Target, profilin from Schistosoma: MSEEWKKRCENHVDEHKSLKHLHITDHQGTPYGSSSPDFQLSPEFVLQLKSLLTDEKDTSFTFMNEKYIIIRRDPTSFISRCLKKSILFHITPKLCLVGQTVDDNLNNCNPGNHAMSCICDYYKKYNY

Starting design, a 64-residue minibinder: MSEREEFERMVKEYMAKIAAALPEEHKGNLPFILEAFIHVGNPEGAQRAYNDIMDVIREYKARQ

Computed backbone of the complex, before any changes:
């Protein structure tokens, strides 16, 4: 991980109030940075999430002893939910991005998912 | 019964059971839960999704 990538993740979360945490890796799950000391994800976990993009049979995963249900999935992203928490997974050509939303009981995952898309669009412009 | 008809019947039944079990403060999740069933789109997947969703609800209640 690098200090530059940590600052980028922190800035993205500060800019996008719907996001609580952001963790960015390469496509092998090797961490580039995280917005939060308590949201640093193992390469194994990131690779598990990446495999769920194409695994039409699996609909859930466990994070910190809580089961998350995938509610929307496409070739480059998915939205998952555990009651009022959401884990969002997006990829770019070179990156995996994992976000967690602030807690909300309503239509909260849509603003967070839009934020993740905006962040992905930013990195794609710089060939990531 | 066709696979499509079986799926639709299962989802209707599962949504009713989930709505009955889901605490009031979390019923805002019902549209997302329906979306998860629609995404799955088949009986085997609907059963797995239902089981996973009920696991989430039971674990939440156990921690309260």
């Amino acid at each position: 991980m690098s200090e530059e990538w940590k600052k980028r993740c922190e800035n993205h979360v500060d800019e996008h109030k719907s996001l609580k945490h952001l963790h960015i890796t390469d496509h092998q799950g090797t961490p580039y940075g995280s917005s939060s000391p308590d949201f640093q994800l193992s390469p194994e976990f990131v690779l598990q999430l990446k495999s769920l993009l194409t695994d039409e049979k699996d609909t859930s995963f466990t994070f910190m002893n809580e089961k998350y249900i995938i509610i929307r999935r496409d070739p480059t992203s998915f939205i998952s939910r555990c009651l009022k928490k959401s884990i969002l997974f997006h990829i770019t050509p070179k990156l995996c991005l994992v976000g967690q939303t602030v807690d909300d009981n309503l239509n909260n995952c849509n603003p967070g998912n839009h934020a993740m898309s905006c962040i992905c669009d930013y990195y794609k412009k710089y060939n990531y | 019964m066709s696979e499509r008809e079986e799926f639709e019947r299962m989802v209707k039944e599962y949504m009713a059971k989930i709505a009955a079990a889901l605490p009031e403060e979390h019923k805002g999740n019902l549209p997302f839960i329906l979306e998860a069933f629609i995404h799955v789109g088949n009986p085997e997947g609907a059963q797995r999704a239902y089981n996973d969703i009920m696991d989430v609800i039971r674990e939440y209640k156990a921690r309260q």

The site on the target has a hydrophobic centre, formed by Ile69, Ile71 and Leu83, and a largely basic rim that includes Lys67, Arg72, Arg73, Arg81 and Lys84. The binder covers it mainly with its second and third helices. Helix 2 sets Phe32 and Ala36 against target Ile71, while helix 3 lays Ile53, Val56 and Tyr60 across target Ile69 and Leu83 and pairs Asp52 and Asp55 with target Lys67. Every binding outcome here is computed from the interface of a predicted structure, and nothing is measured.

The first variant is E25V/E35Y. In the starting design, the backbone of binder loop residue Glu25 hydrogen-bonds to target Asn105, and Glu35 in helix 2 forms a salt bridge with target Arg72. The variant is predicted to bind more weakly. It cannot be placed reliably on the target, so its contacts are unknown. Loss of the salt bridge is a plausible cause, although the two changes are not separated.

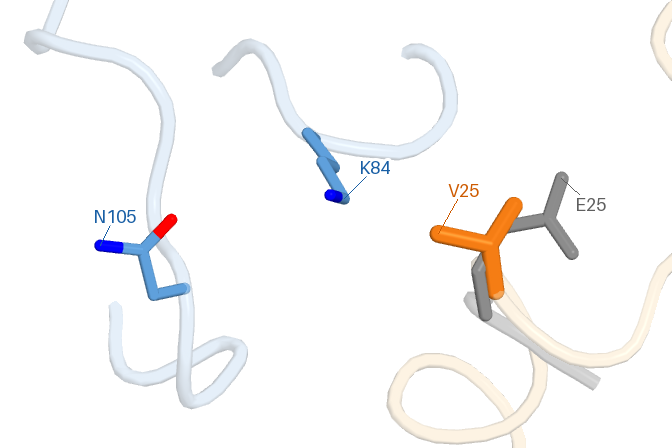
E25V near target Lys84 and Asn105, with the old side chain in gray, the new one in orange and target residues in blue. In every panel, a dashed line is a polar contact in that particular model; the discussion ignores those that don't recur across predictions.

H39Q replaces a helix 2 histidine that lies against target Arg73 and hydrogen-bonds to it. The predicted effect is positive, and this variant becomes the running best. Gln39 still rests on Arg73 but now bonds to its backbone. A flexible, neutral amide may meet the polar groups of this strand more easily than a rigid ring does.

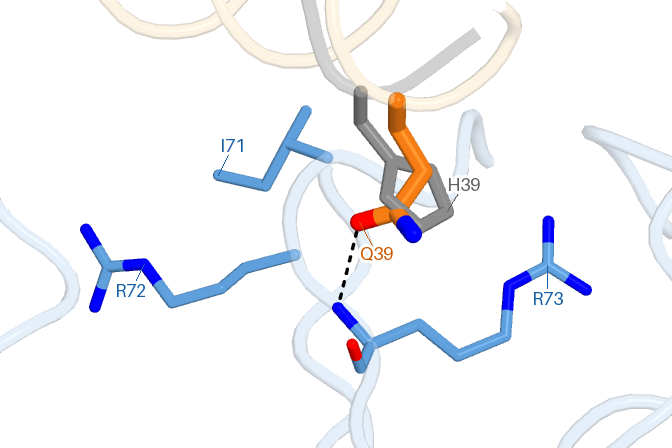
H39Q beside target Ile71, Arg72 and Arg73.

A36E/D52E alters both contacting helices. Binder Ala36 sits on target Ile71, while Asp52 hydrogen-bonds to target Ser60 and pairs with Lys67. The variant is a far poorer predicted binder than the running best, and no dependable complex emerges. Glutamate at 36 probably forces a charge against a hydrophobic surface, and the longer acid at 52 may overshoot its partners; either could be responsible.

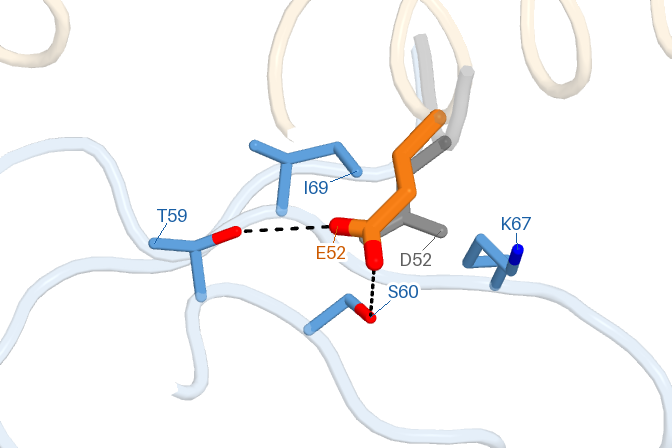
D52E with target Thr59, Ser60, Lys67 and Ile69.

G28S/R48Y/R63K changes a helix 2 glycine with no lasting target contact and two helix 3 arginines. In the running best, Arg48 hydrogen-bonds to the backbone of target Lys57, and Arg63 forms a salt bridge with target Glu66. The predicted effect is strongly negative. The binder's position becomes uncertain, and this variant alone cannot show which change matters.

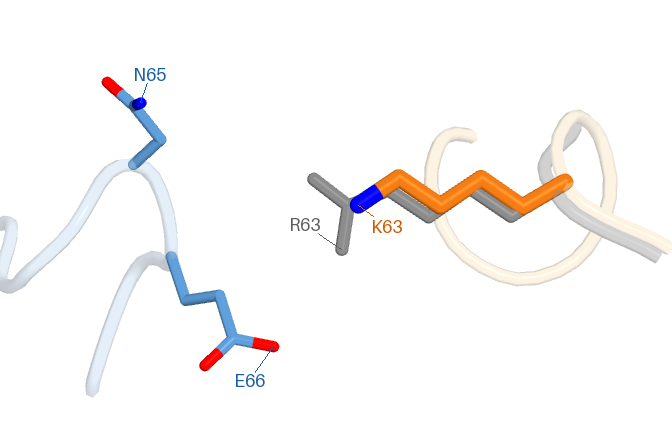
R63K laid onto the earlier design's pose, next to target Asn65 and Glu66.

F32Y adds a hydroxyl to the helix 2 ring that nestles among target Ile71, Arg81 and Cys109. This variant is predicted to bind more weakly. Tyr32 keeps Ile71 but trades the other partners for target Asn107 and Asn108, hydrogen-bonding to the backbone of Asn107. The hydroxyl appears to draw the ring toward the polar loop, and the new bond may not repay the lost packing.

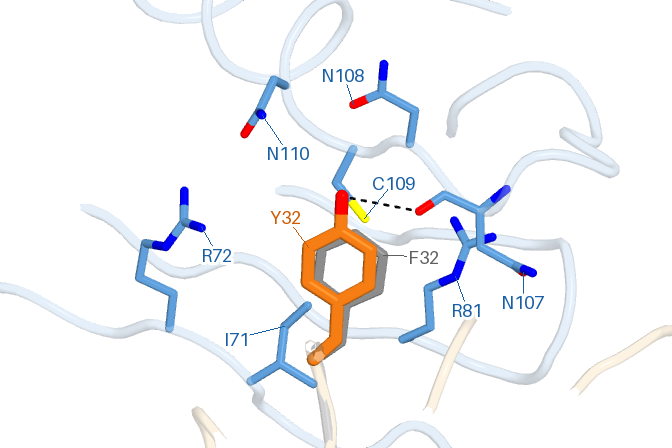
F32Y among target residues including Ile71, Arg81, Asn107, Asn108 and Cys109.

R48Y, now on its own, replaces the binder arginine that reaches the backbone of target Lys57. The result is a much poorer predicted binder, with no reliable placement on the target. Tyrosine probably cannot reproduce the flexible reach and hydrogen-bond donation of arginine. This change would be enough to account for the large loss with G28S/R48Y/R63K.

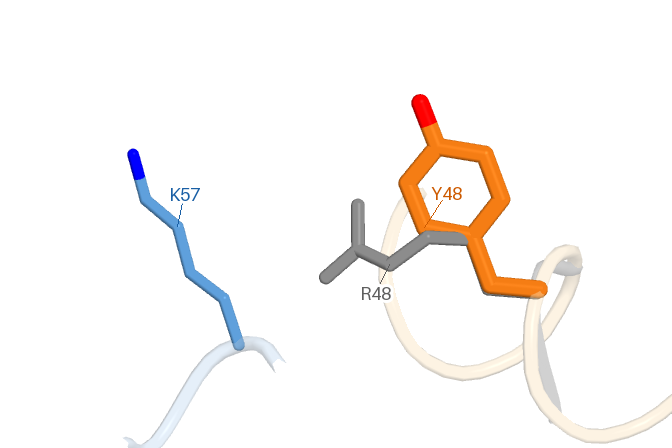
R48Y superimposed on the earlier design's pose, with target Lys57.

N29D/R48Y combines the same tyrosine with a change in helix 2, where Asn29 hydrogen-bonds to target Arg81 and to the backbone of Leu83. Predicted binding is far weaker than for the running best, and the complex is again ill defined. Aspartate lacks the amide donor of asparagine, but since R48Y is so costly alone, the effect of N29D cannot be read.

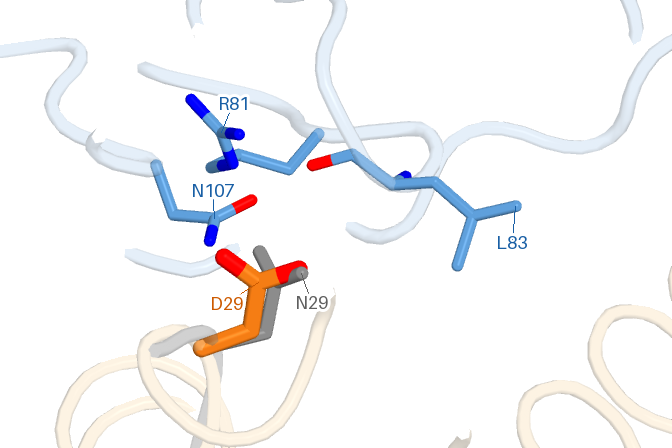
N29D laid onto the earlier design's pose, near target Arg81, Leu83 and Asn107.

E35K reverses the charge of the helix 2 glutamate paired with target Arg72. The predicted effect is large and negative. No trustworthy binding mode remains, presumably because an attraction has become a repulsion on an already basic rim. Together with E25V/E35Y, this points to a preference for an acid at binder position 35.

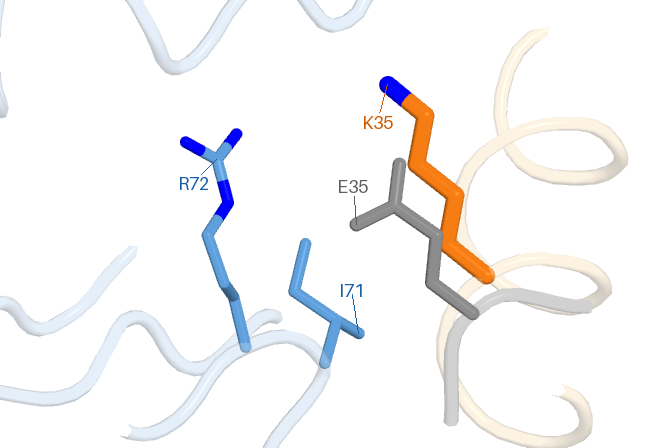
E35K facing target Ile71 and Arg72.

G28A/N42G changes two binder residues without persistent target contacts, Gly28 in helix 2 and Asn42 in the loop that follows. The variant is predicted to bind more tightly, and both changes pass into the running best. Ala28 now leans on target Asn107, while Gly42 has no regular partner. The added methyl contact could help, or glycine could ease the turn between the helices; the pair does not distinguish these.

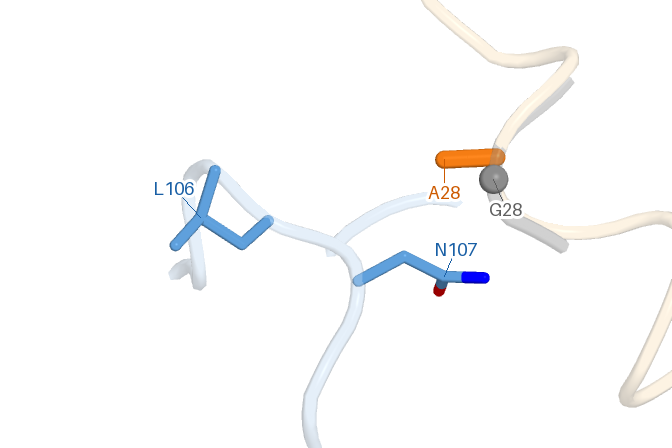
G28A alongside target Leu106 and Asn107.

F7H/A28G/I33Y removes that methyl group from target Asn107 and replaces Phe7 in helix 1 and Ile33 in helix 2, neither of which consistently meets the target. This is a far better predicted binder and becomes the running best. The changed residues' own contacts do not explain the gain: His7 stays out of the interface, Gly28 only grazes Asn107, and Tyr33 just brushes target Leu83. Elsewhere, binder Glu44 gains a salt bridge with target Lys57, Ala49 settles on target Thr59, and the Glu25 backbone bonds to target Lys84. The changes may together adjust how the helices sit on the site.

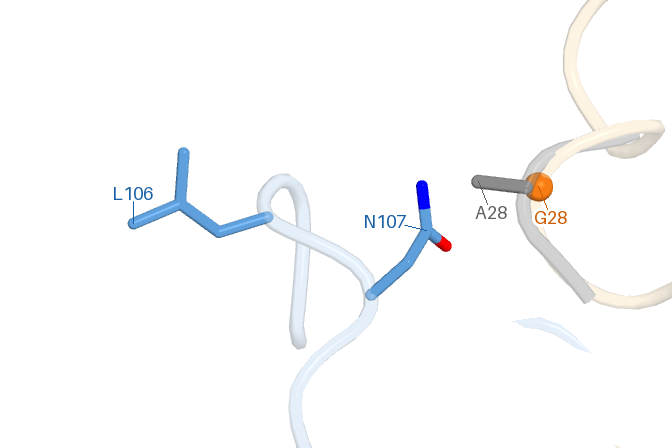
A28G alongside target Leu106 and Asn107.

A49E puts an acid in place of the small helix 3 residue resting on target Thr59. The variant is predicted to bind much more weakly. Glu49 hydrogen-bonds to Thr59, but binder Glu25 loses its bond to target Lys84, and Gln39 exchanges its bonds to the target's Ile70 backbone and Arg73 side chain for one to the Arg73 backbone. Accommodating a charge in this close contact may shift the whole binder.

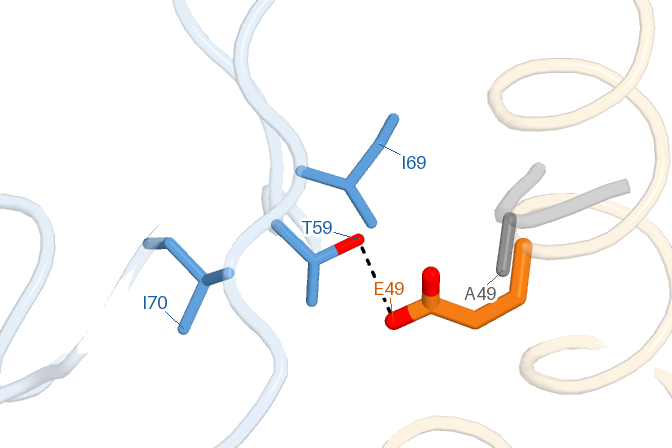
A49E with target Thr59, Ile69 and Ile70.

H26F/F32Y/A49L changes three packing residues of the binder. Loop residue His26 lies on target Leu83 and Lys84, Phe32 on Ile71, Arg81, Asn107 and Cys109, and Ala49 on Thr59. Predicted binding is essentially unchanged, so the running best stands. Phe26 and Leu49 keep the same partners, and Tyr32 hydrogen-bonds to target Asn108, this time retaining Arg81 and Cys109. Binder Glu25 and Gln39 shift their bonds as they do with A49E, which suggests that charge, more than size or those shifts, underlies that loss. Opposing effects could also cancel here.

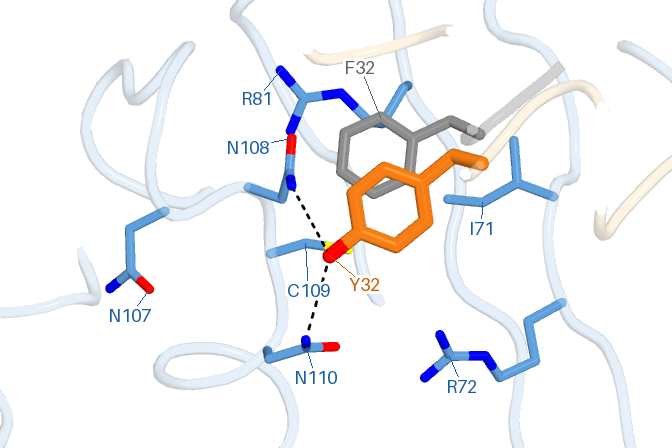
F32Y surrounded by target residues including Ile71, Arg81, Asn108 and Cys109.

F32D swaps the binder ring seated among target Ile71, Arg81, Asn107 and Cys109 for a short acid. The predicted effect is negative. Asp32 still touches Ile71 and forms a salt bridge with Arg81, but binder Asn29 loses its bond to that arginine, and the links from Glu25 to target Lys84 and Glu44 to target Lys57 disappear. A charge pair seems a poor substitute for broad aromatic packing.

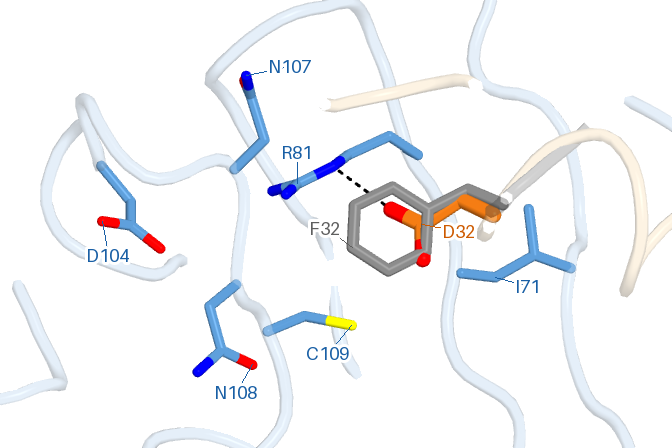
F32D with nearby target residues, including Ile71, Arg81 and Cys109.

F32W/Q39E/I53V enlarges the same ring, puts a charge on the glutamine bonded to target Ile70 and Arg73, and trims the helix 3 isoleucine on target Ile69. The combination is a poorer predicted binder. Trp32 bonds to the backbone of target Asn107 but leaves Arg81, Glu39 makes only glancing contact with target Ile71 to Arg73, and Val53 keeps Ile69. Binder Glu44 and Ala49 also lose their partners. The indole may be too bulky, and glutamate cannot donate a hydrogen bond to a backbone carbonyl, but no one change can be blamed.

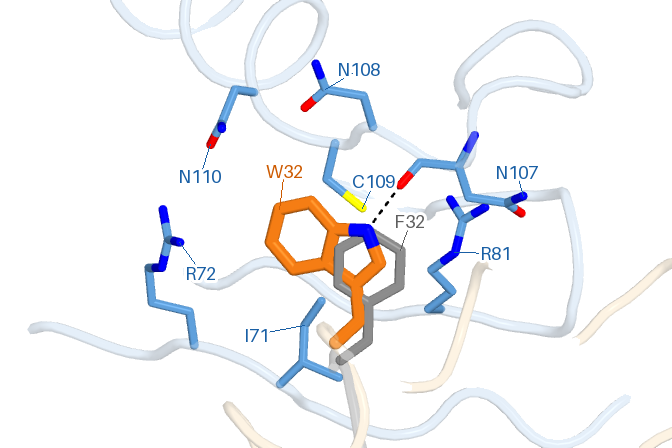
F32W amid target residues including Ile71, Arg81, Asn107, Asn108 and Cys109.

R63K alone alters the end of helix 3, where Arg63 pairs with target Glu66 and bonds to the backbone of Asn65. The predicted effect is neutral, and the change is not kept. Lys63 holds no lasting contact, while binder Phe32 picks up target Asn108. The arginine's interactions probably contribute little, as is common for polar contacts at an exposed edge.

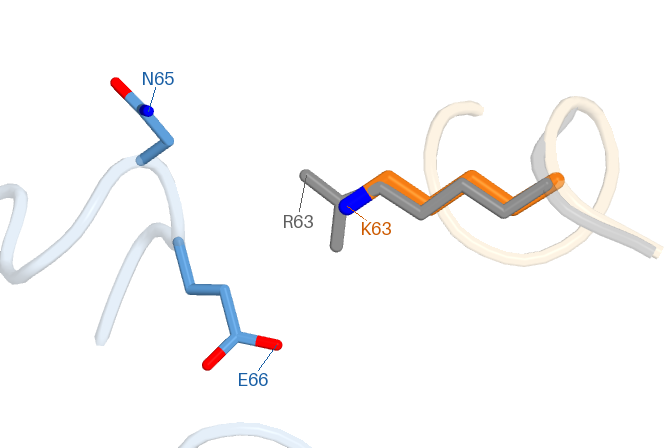
R63K near target Asn65 and Glu66.

E25K reverses the charge of the binder loop residue whose backbone bonds to target Lys84. The variant is predicted to bind about as tightly as the running best, which stays in place. Lys25 makes the same bond, and the tolerance likely reflects a contact that does not use the side chain.

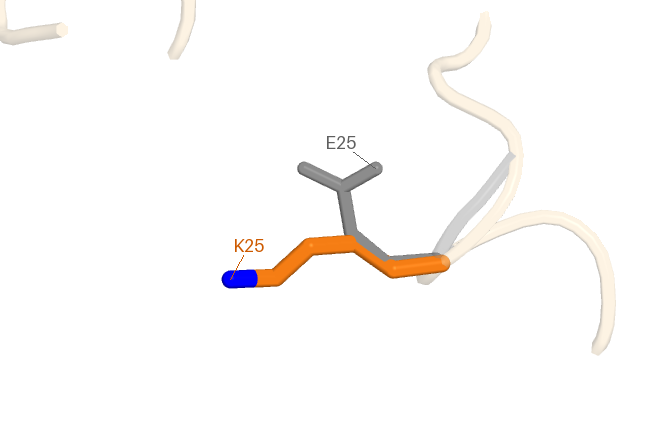
E25K, with no target residue close enough to be drawn.

The best design overall comes from the F7H/A28G/I33Y variant and is predicted to bind far more tightly than the start. It carries F7H/I33Y/H39Q/N42G, with position 28 back to glycine.

Final design: MSEREEHERMVKEYMAKIAAALPEEHKGNLPFYLEAFIQVGGPEGAQRAYNDIMDVIREYKARQ

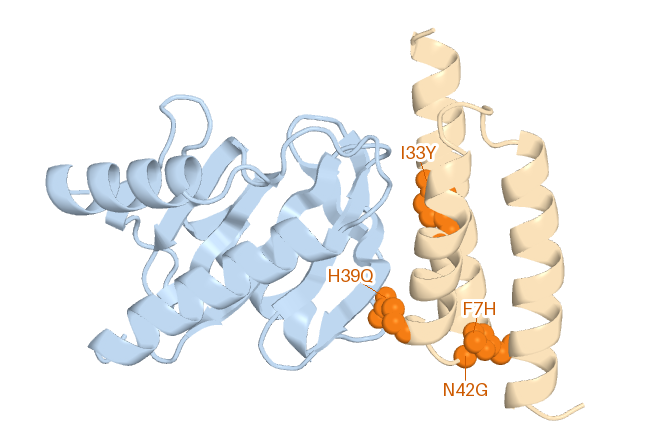
The whole final complex, with the target in pale blue, the binder in pale orange and side chains that differ from the start as orange spheres.

The predictions favor a binder that covers the hydrophobic centre with uncharged side chains and matches the rim with well-placed polar ones. Single changes support phenylalanine at 32 against target Ile71, Arg81 and Cys109, an acid at 35 for Arg72, glutamine at 39 beside Arg73, arginine at 48 for the Lys57 backbone, and a nonpolar residue such as alanine at 49 on Thr59. Binder Ala36 and Asp52 are supported only as a pair. Asn29, Glu44, Ile53, Asp55, Val56 and Tyr60 also carry the modelled interface, though none is tested alone. His7, Tyr33 and Gly42 arrive in favorable combinations despite little or no target contact, so positions outside the interface deserve attention.

The predictions tolerate lysine at binder positions 25 and 63. They disfavor acids at the packing positions 32 and 49, and possibly 36, as well as a positive charge at 35 and tyrosine at 48. They also argue against giving up snug packing for a new hydrogen bond or salt bridge.